Reshaping a minibinder for a Hungatella PadR regulator

The target is a PadR family transcriptional regulator from Hungatella.

Target sequence: MKYNKELLKGTTPMLVLTLLSTKDMYGYEIIKKMEEISNYSLSVKQGSLYPILHNLEEDGCLVAYWEETNSDRKKKFYHITDLGLKKLDYLINEWNHYSESIYSVINRKKIYD

Starting binder sequence: MDEELFKESKDIFEEAFRLMKKYADDEEARMLAKIFGKAIEKGDALEALDVAEAFLEEYEEQQ

In silico complex, binder last:
């Protein structure tokens, strides 16, 4: 299933920070984990992810470092900073309130429960 | 200095650059190309390789 591009673009930073709050990852690893957790309903490509990671790093929400994996090549790993954790908390809280507001309009009868 | 890594990565850089020119109308390709170009200008071979590989992963199968 393919979701609206603007909705994915707006929520991807929150999802990235969520994943990185559990452990450090490199770009491909983030994509695969997002697919696995969402039962392959979310798919983000490198062309969309790389600029998001770049912006989060410039904003101070991530720091990057180079580490060798089992291959011969070094990979760029990302670590979420304290500022990144604060941004994540803000984004999750904003999403929770936003989604609740949306459902209130969609489900105008929930007052009866 | 990362001259050895630049030499070892030359084929990857050339293919990424070729595809970046081919897909220049695509906004995401232009964003990656900008990041790639800055890394090359700085002589940051690790960053240049990382973004080039990210580009190839997304665009190489579309030839």
């Amino acid at each position: 299933m393919k979701y609206n591009k603007e909705l994915l673009k707006g929520t991807t930073p929150m999802l990235v920070l969520t994943l990185l709050s559990t452990k450090d990852m490199y770009g491909y690893e983030i994509i695969k984990k997002m697919e696995e957790i969402s039962n392959y309903s979310l798919s983000v490509k490198q062309g969309s992810l790389y600029p998001i990671l770049h912006n989060l790093e410039e904003d101070g929400c991530l720091v990057a470092y180079w580490e060798e994996t089992n291959s011969d090549r070094k990979k760029k790993f990302y670590h979420i900073t304290d500022l990144g954790l604060k941004k994540l908390d803000y984004l999750i809280n904003e999403w929770n309130h936003y989604s609740e507001s949306i459902y209130s309009v969609i489900n105008r009868k929930k007052i009866y429960d | 200095m990362d001259e050895e890594l630049f030499k070892e990565s030359k084929d990857i850089f050339e293919e990424a650059f070729r595809l970046m020119k081919k897909y220049a109308d695509d906004e995401e390709a232009r964003m990656l190309a900008k990041i790639f170009g800055k890394a090359i200008e700085k002589g940051d071979a690790l960053e240049a390789l990382d973004v080039a590989e990210a580009f190839l992963e997304e665009y190489e199968e579309q030839q």

Every structure and outcome here is a model's prediction, and none is a laboratory measurement.

What happens when the starting binder takes E28K, E53T and E58K? The predicted effect is strongly negative, and the variant has no reliable placement on the target. In the starting design, E28 hydrogen bonds to target S48, E53 forms a salt bridge with target R73, and E58 lies against target K45 while bonding to the G47 backbone. Trading acids for lysines near basic residues probably hurts, though the blame cannot be divided.

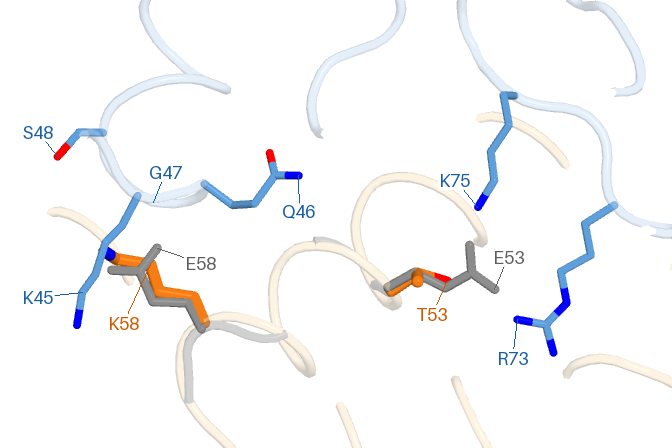
E53T and E58K laid onto the earlier pose near target K45, G47, S48 and R73, with old side chains gray, new ones orange and target residues blue. Each close-up shows one of several predicted models, with close polar atoms joined by dashes; some don't hold up in repeat predictions, and the text doesn't count them.

How does the starting design respond to V51A with A54L? It underperforms badly in silico. Both original residues rest on target Y50, and A54 also meets target Q46. The model cannot settle on a binding mode, perhaps because alanine leaves a gap at 51 or leucine crowds the interface at 54.

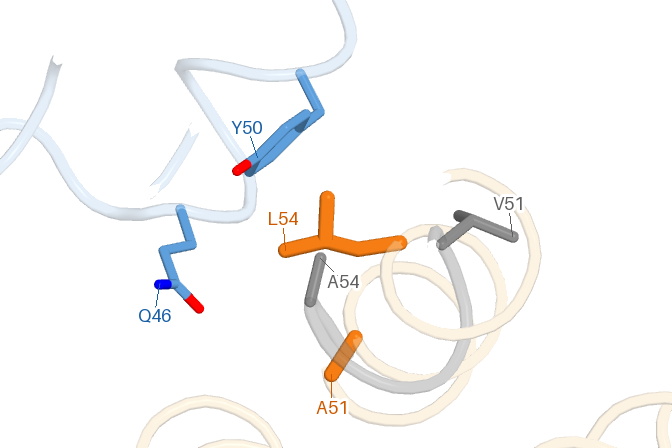
V51A and A54L beside target Q46 and Y50.

What about L32N with E57D? This pair is predicted to strengthen binding greatly, and it becomes the incumbent, the design that further substitutions build on. L32 lies against target Y50 and P51. Asparagine keeps the P51 contact and hydrogen bonds to the target's G47 backbone, which a leucine side chain cannot do. D57 settles against target Q46, which E57 only grazes, and binder E58 gains a bond to the target's S48 backbone. Better pairing with this backbone plausibly helps, but neither substitution is tested alone.

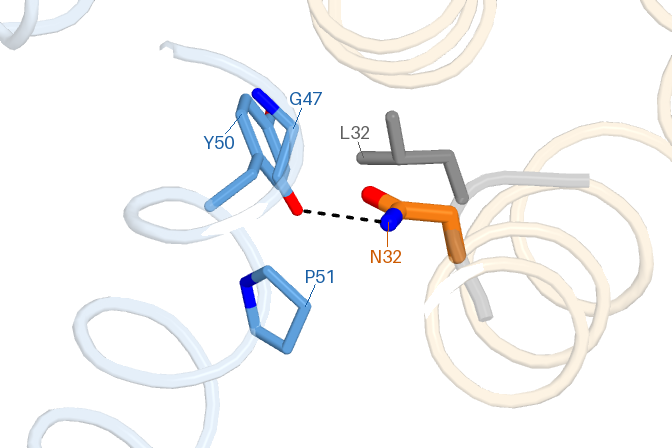
L32N with target G47, Y50 and P51.

What do I35G and L49W do to this incumbent? They are predicted to destabilize the complex severely, leaving its arrangement uncertain. I35 spans target Y50, P51 and H54, while L49 leans on target R73. Glycine removes a nonpolar side chain and tends to loosen helices, and tryptophan may be too bulky for its spot.

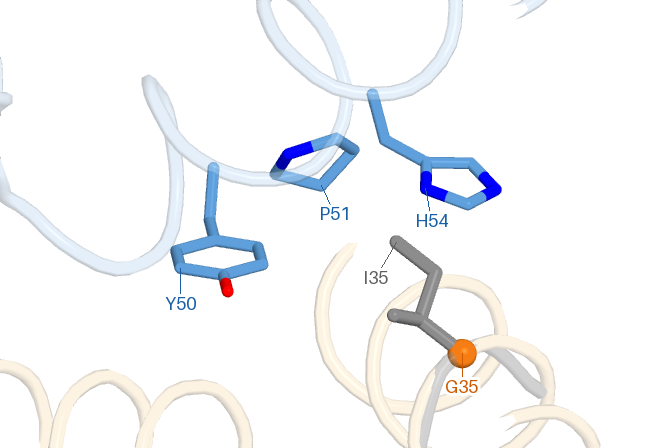
I35G laid onto the earlier pose, with target Y50, P51 and H54.

How does E28I fare alone? It outperforms the incumbent in silico and is carried forward. The glutamate, on the binder's second helix, touches target G47 and hydrogen bonds to the side chain and backbone of target S48. Isoleucine merely brushes those residues, so the contacts do not explain the gain. One possibility is that holding a charge here costs more than its bonds repay.

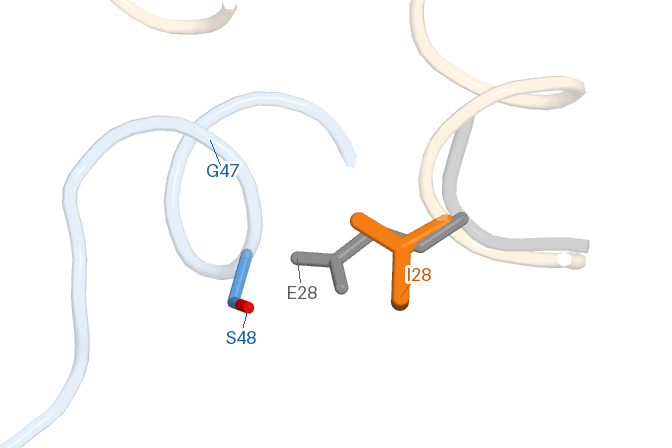
E28I next to target G47 and S48.

What follows from Y23I with N32A? The variant is predicted to weaken binding sharply, and no dependable pose emerges. Y23, on the binder's first helix, has no consistent contact with the target, whereas alanine at 32 removes the amide that bonds to the target's G47 backbone. That loss is a natural suspect, although Y23I could disturb the binder's own fold.

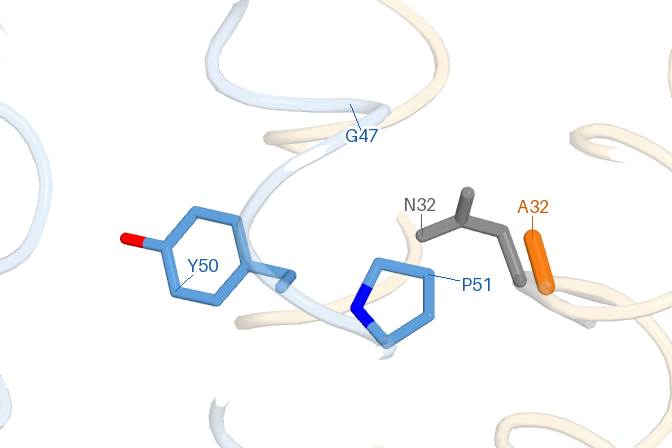
N32A with target G47, Y50 and P51.

Where does pairing L46A with A54K lead? The predicted effect is large and negative. L46 rests on target W66, and A54 sits against target Q46 and Y50, close enough for its backbone to hydrogen bond with that of target G47. The variant cannot be placed with confidence. Alanine probably covers the tryptophan poorly, and lysine may not fit where the chains approach so closely.

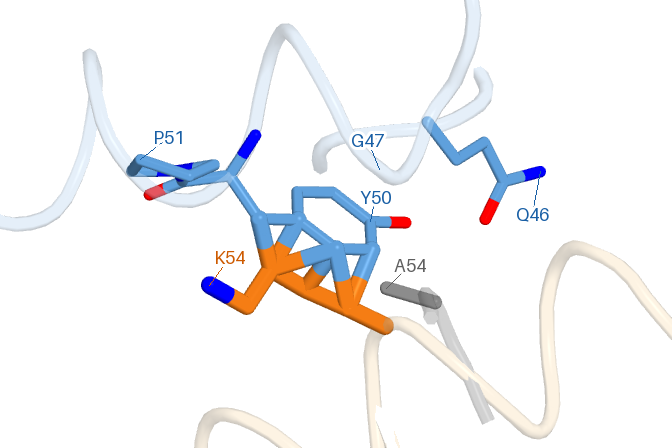
A54K among target Q46, G47, Y50 and P51.

And L46F together with E53G? This variant underperforms by a wide margin in silico. Phenylalanine retains the contact with target W66 and adds target K74, but glycine gives up the salt bridge to target R73. Binder L49 also leaves that arginine, and binder D57 leaves target Q46. The lost charge or a more flexible third helix could be responsible, though the phenylalanine cannot be cleared.

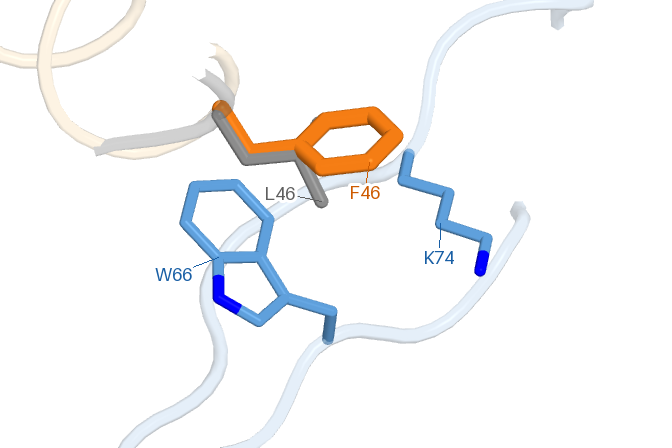
L46F beside target W66 and K74.

What does the single substitution E58H do? It is predicted to weaken binding. Histidine still lies against target K45 and G47, but lacks the glutamate's hydrogen bonds to the target's G47 and S48 backbone and S48 side chain. Binder D57 loses target Q46 as well. This part of the target begins a helix, where exposed backbone NH groups tend to welcome a carboxylate, which likely explains the preference.

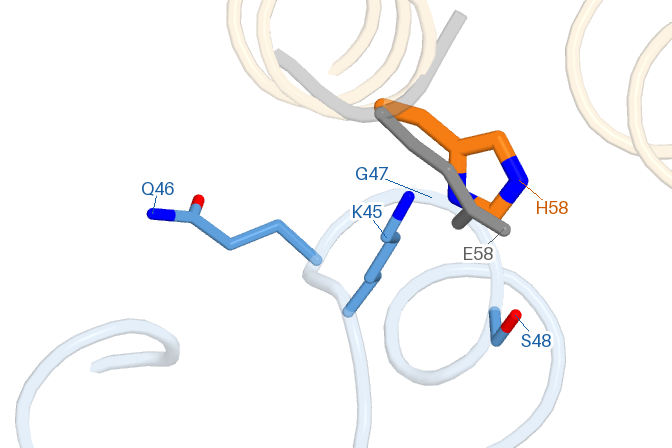
E58H with target K45, Q46, G47 and S48.

How does I35L, a swap between isomers, turn out? The predicted effect is strongly negative. Leucine keeps target Y50 and H54 but no longer meets target P51. A salt bridge appears between binder K38 and target E58, while binder E47 stops resting on target Y50 and binder D57 parts from target Q46. Moving a branch point seems enough to shift how the binder sits.

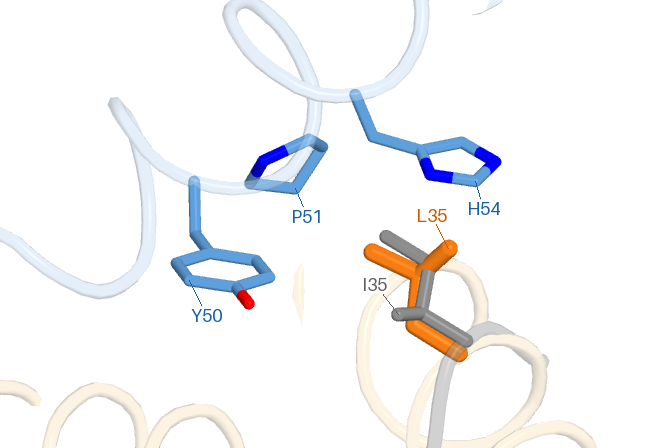
I35L against target Y50, P51 and H54.

What comes of L46Q with A54V? Together they are predicted to destabilize the complex substantially. Glutamine still reaches target W66. Valine stays on target Y50 but loses target Q46 and the backbone bond to target G47. Binder D57 also leaves target Q46, and binder E58 loses its bonds to target S48, although binder I28 and E53 gain contact with target G47 and R73, respectively. The pattern suggests that valine pries the backbones apart, but L46Q may contribute.

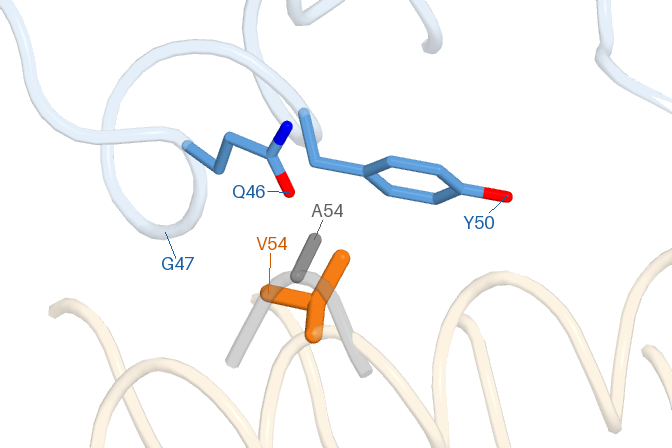
A54V near target Q46, G47 and Y50.

What if the substitution is I35V? It underperforms heavily in silico, with no trustworthy docked structure. Valine keeps isoleucine's branching but is a carbon shorter. Taken with the leucine result, this suggests that covering target Y50, P51 and H54 takes both isoleucine's reach and its shape.

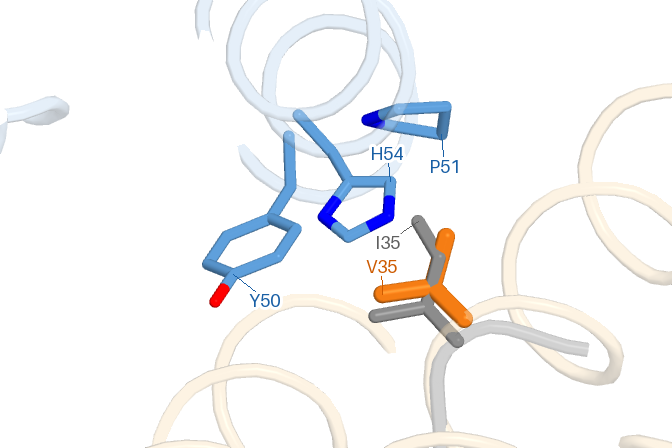
I35V with target Y50, P51 and H54.

How does F55L compare with the incumbent? The predicted effect is about neutral, and the incumbent stays. F55 only skims target G47, and leucine makes no lasting contact. Binder I28 closes on target G47 and binder D57 bonds to the target's Q46 backbone, while binder E61 loses its salt bridge to target K45. These shifts may roughly cancel.

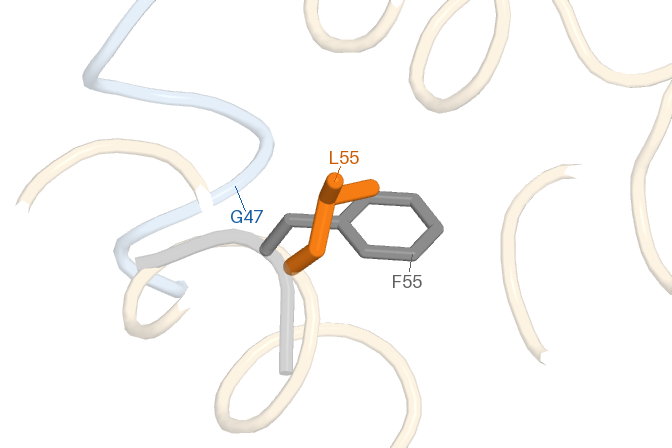
F55L near target G47.

What happens with M31I, E47D and E61N combined? Binding is predicted to weaken greatly, and the binder's position becomes unclear. In the incumbent, M31 touches target P51, E61 pairs with target K45, and E47 both hydrogen bonds to target Y50 and forms a salt bridge with target K76. Aspartate keeps the charge but may be too short to serve both partners, though any of the substitutions could matter.

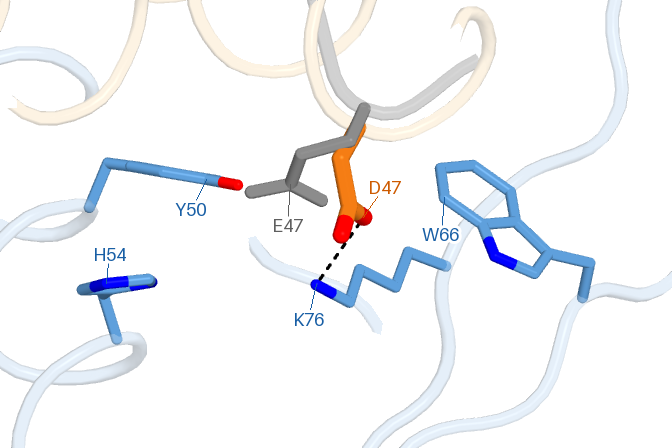
E47D among target Y50, H54, W66 and K76.

What about Y23F, M31Q and K42R? The predicted effect is positive, and all three pass into the new incumbent. Glutamine rests on target P51 just as methionine does, and binder positions 23 and 42 have no regular target contact before or after. The contacts offer no explanation, and no single substitution can take the credit.

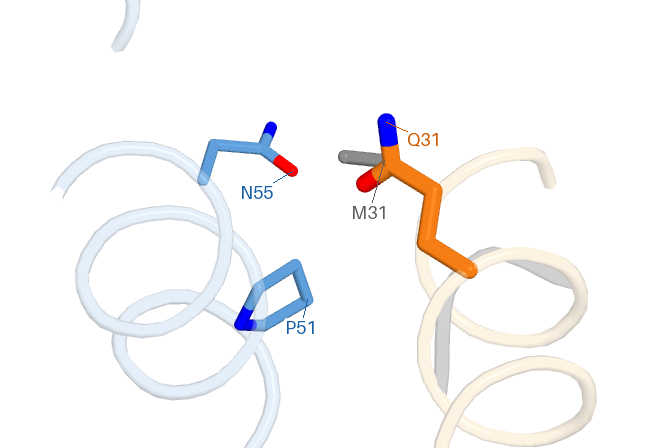
M31Q beside target P51 and N55.

How do D50W and A54T play out? They are predicted to destabilize the complex severely, and the model finds no convincing fit. D50 hydrogen bonds to target Y50 and nestles against both that ring and target W66. Tryptophan replaces its carboxylate with a much larger group, while threonine adds a branch where A54 approaches the target backbone. Crowding at either site is plausible.

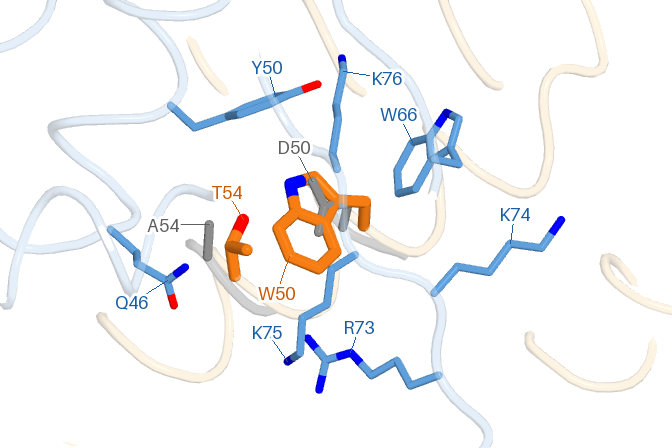
D50W and A54T with target Q46, Y50, W66, R73 and K76.

What does E58L do by itself? It underperforms by a large margin in silico. Like histidine, leucine remains against target K45 and G47 without the hydrogen bonds to target G47 and S48, and binder D57 again loses target Q46. Filling this space is apparently no substitute for the carboxylate's bonding.

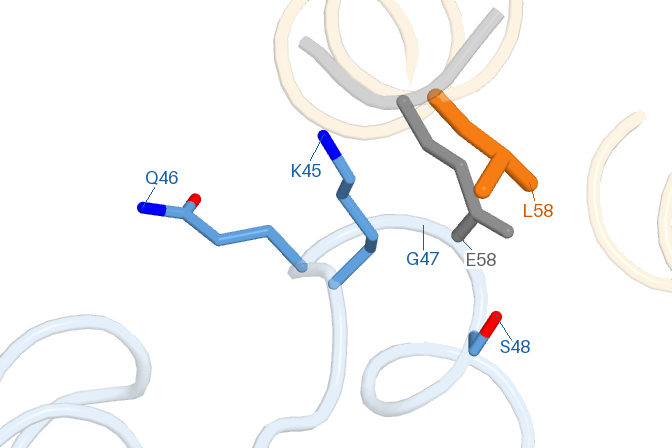
E58L with target K45, Q46, G47 and S48.

And the combination of L46P, E47D and F55S? The predicted effect is strongly negative, with no well-defined complex. Proline replaces the leucine on target W66 and may distort the binder's third helix. Aspartate shortens the reach toward target Y50 and K76, and serine removes a ring that may support the binder's core. Their shares cannot be separated.

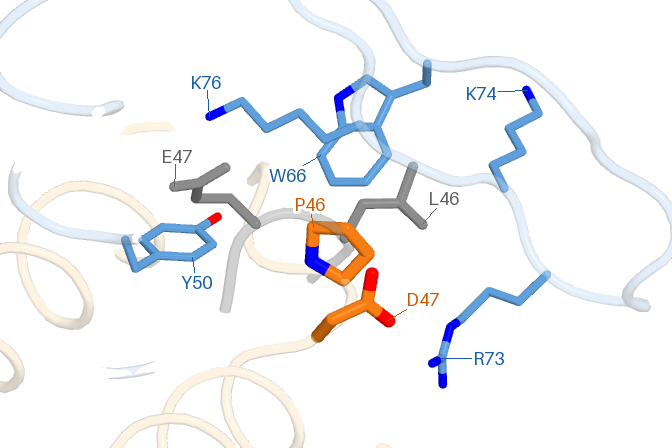
L46P and E47D laid onto the earlier pose, with target Y50, W66, R73, K74 and K76.

The best design overall is the incumbent carrying Y23F, E28I, M31Q, L32N, K42R and E57D. It far outperforms the start in silico, and its interface is predicted with confidence.

Final binder sequence: MDEELFKESKDIFEEAFRLMKKFADDEIARQNAKIFGKAIERGDALEALDVAEAFLDEYEEQQ

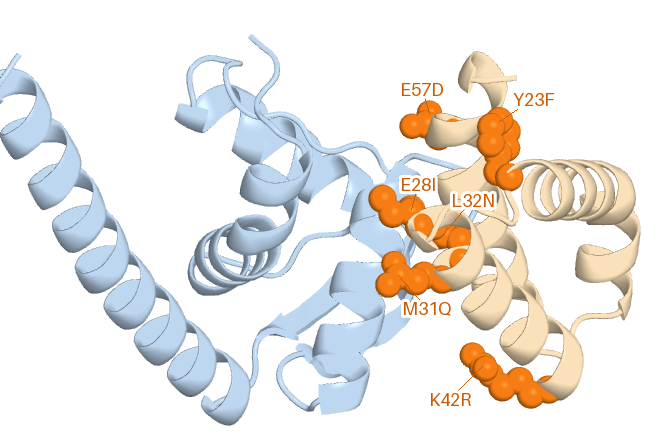
The whole final complex, with the target pale blue, the binder pale orange and side chains that differ from the start as orange spheres.

Against this target, the predictions favor polar partners for the start of the helix at target G47 and S48, next to a closely fitted nonpolar patch. The clearest evidence is for binder E58, whose hydrogen bonds neither histidine nor leucine replaces, and binder I35, which covers target Y50, P51 and H54 and gives way to neither leucine nor valine. Asparagine at binder position 32 also appears to suit the target backbone, while position 28 does better with isoleucine than with glutamate.

Along the binder's third helix, the evidence comes from combined substitutions and is less certain. The favored design keeps a small A54 close to the target backbone, V51 on target Y50, L46 on target W66, L49 on target R73 and D57 on target Q46. Its acids E47 and D50 bond to target Y50, with E47 and E53 pairing with target K76 and R73, respectively. The predictions argue against enlarging binder position 54, removing or shortening those acids, or putting glycine or proline into the contacting helices.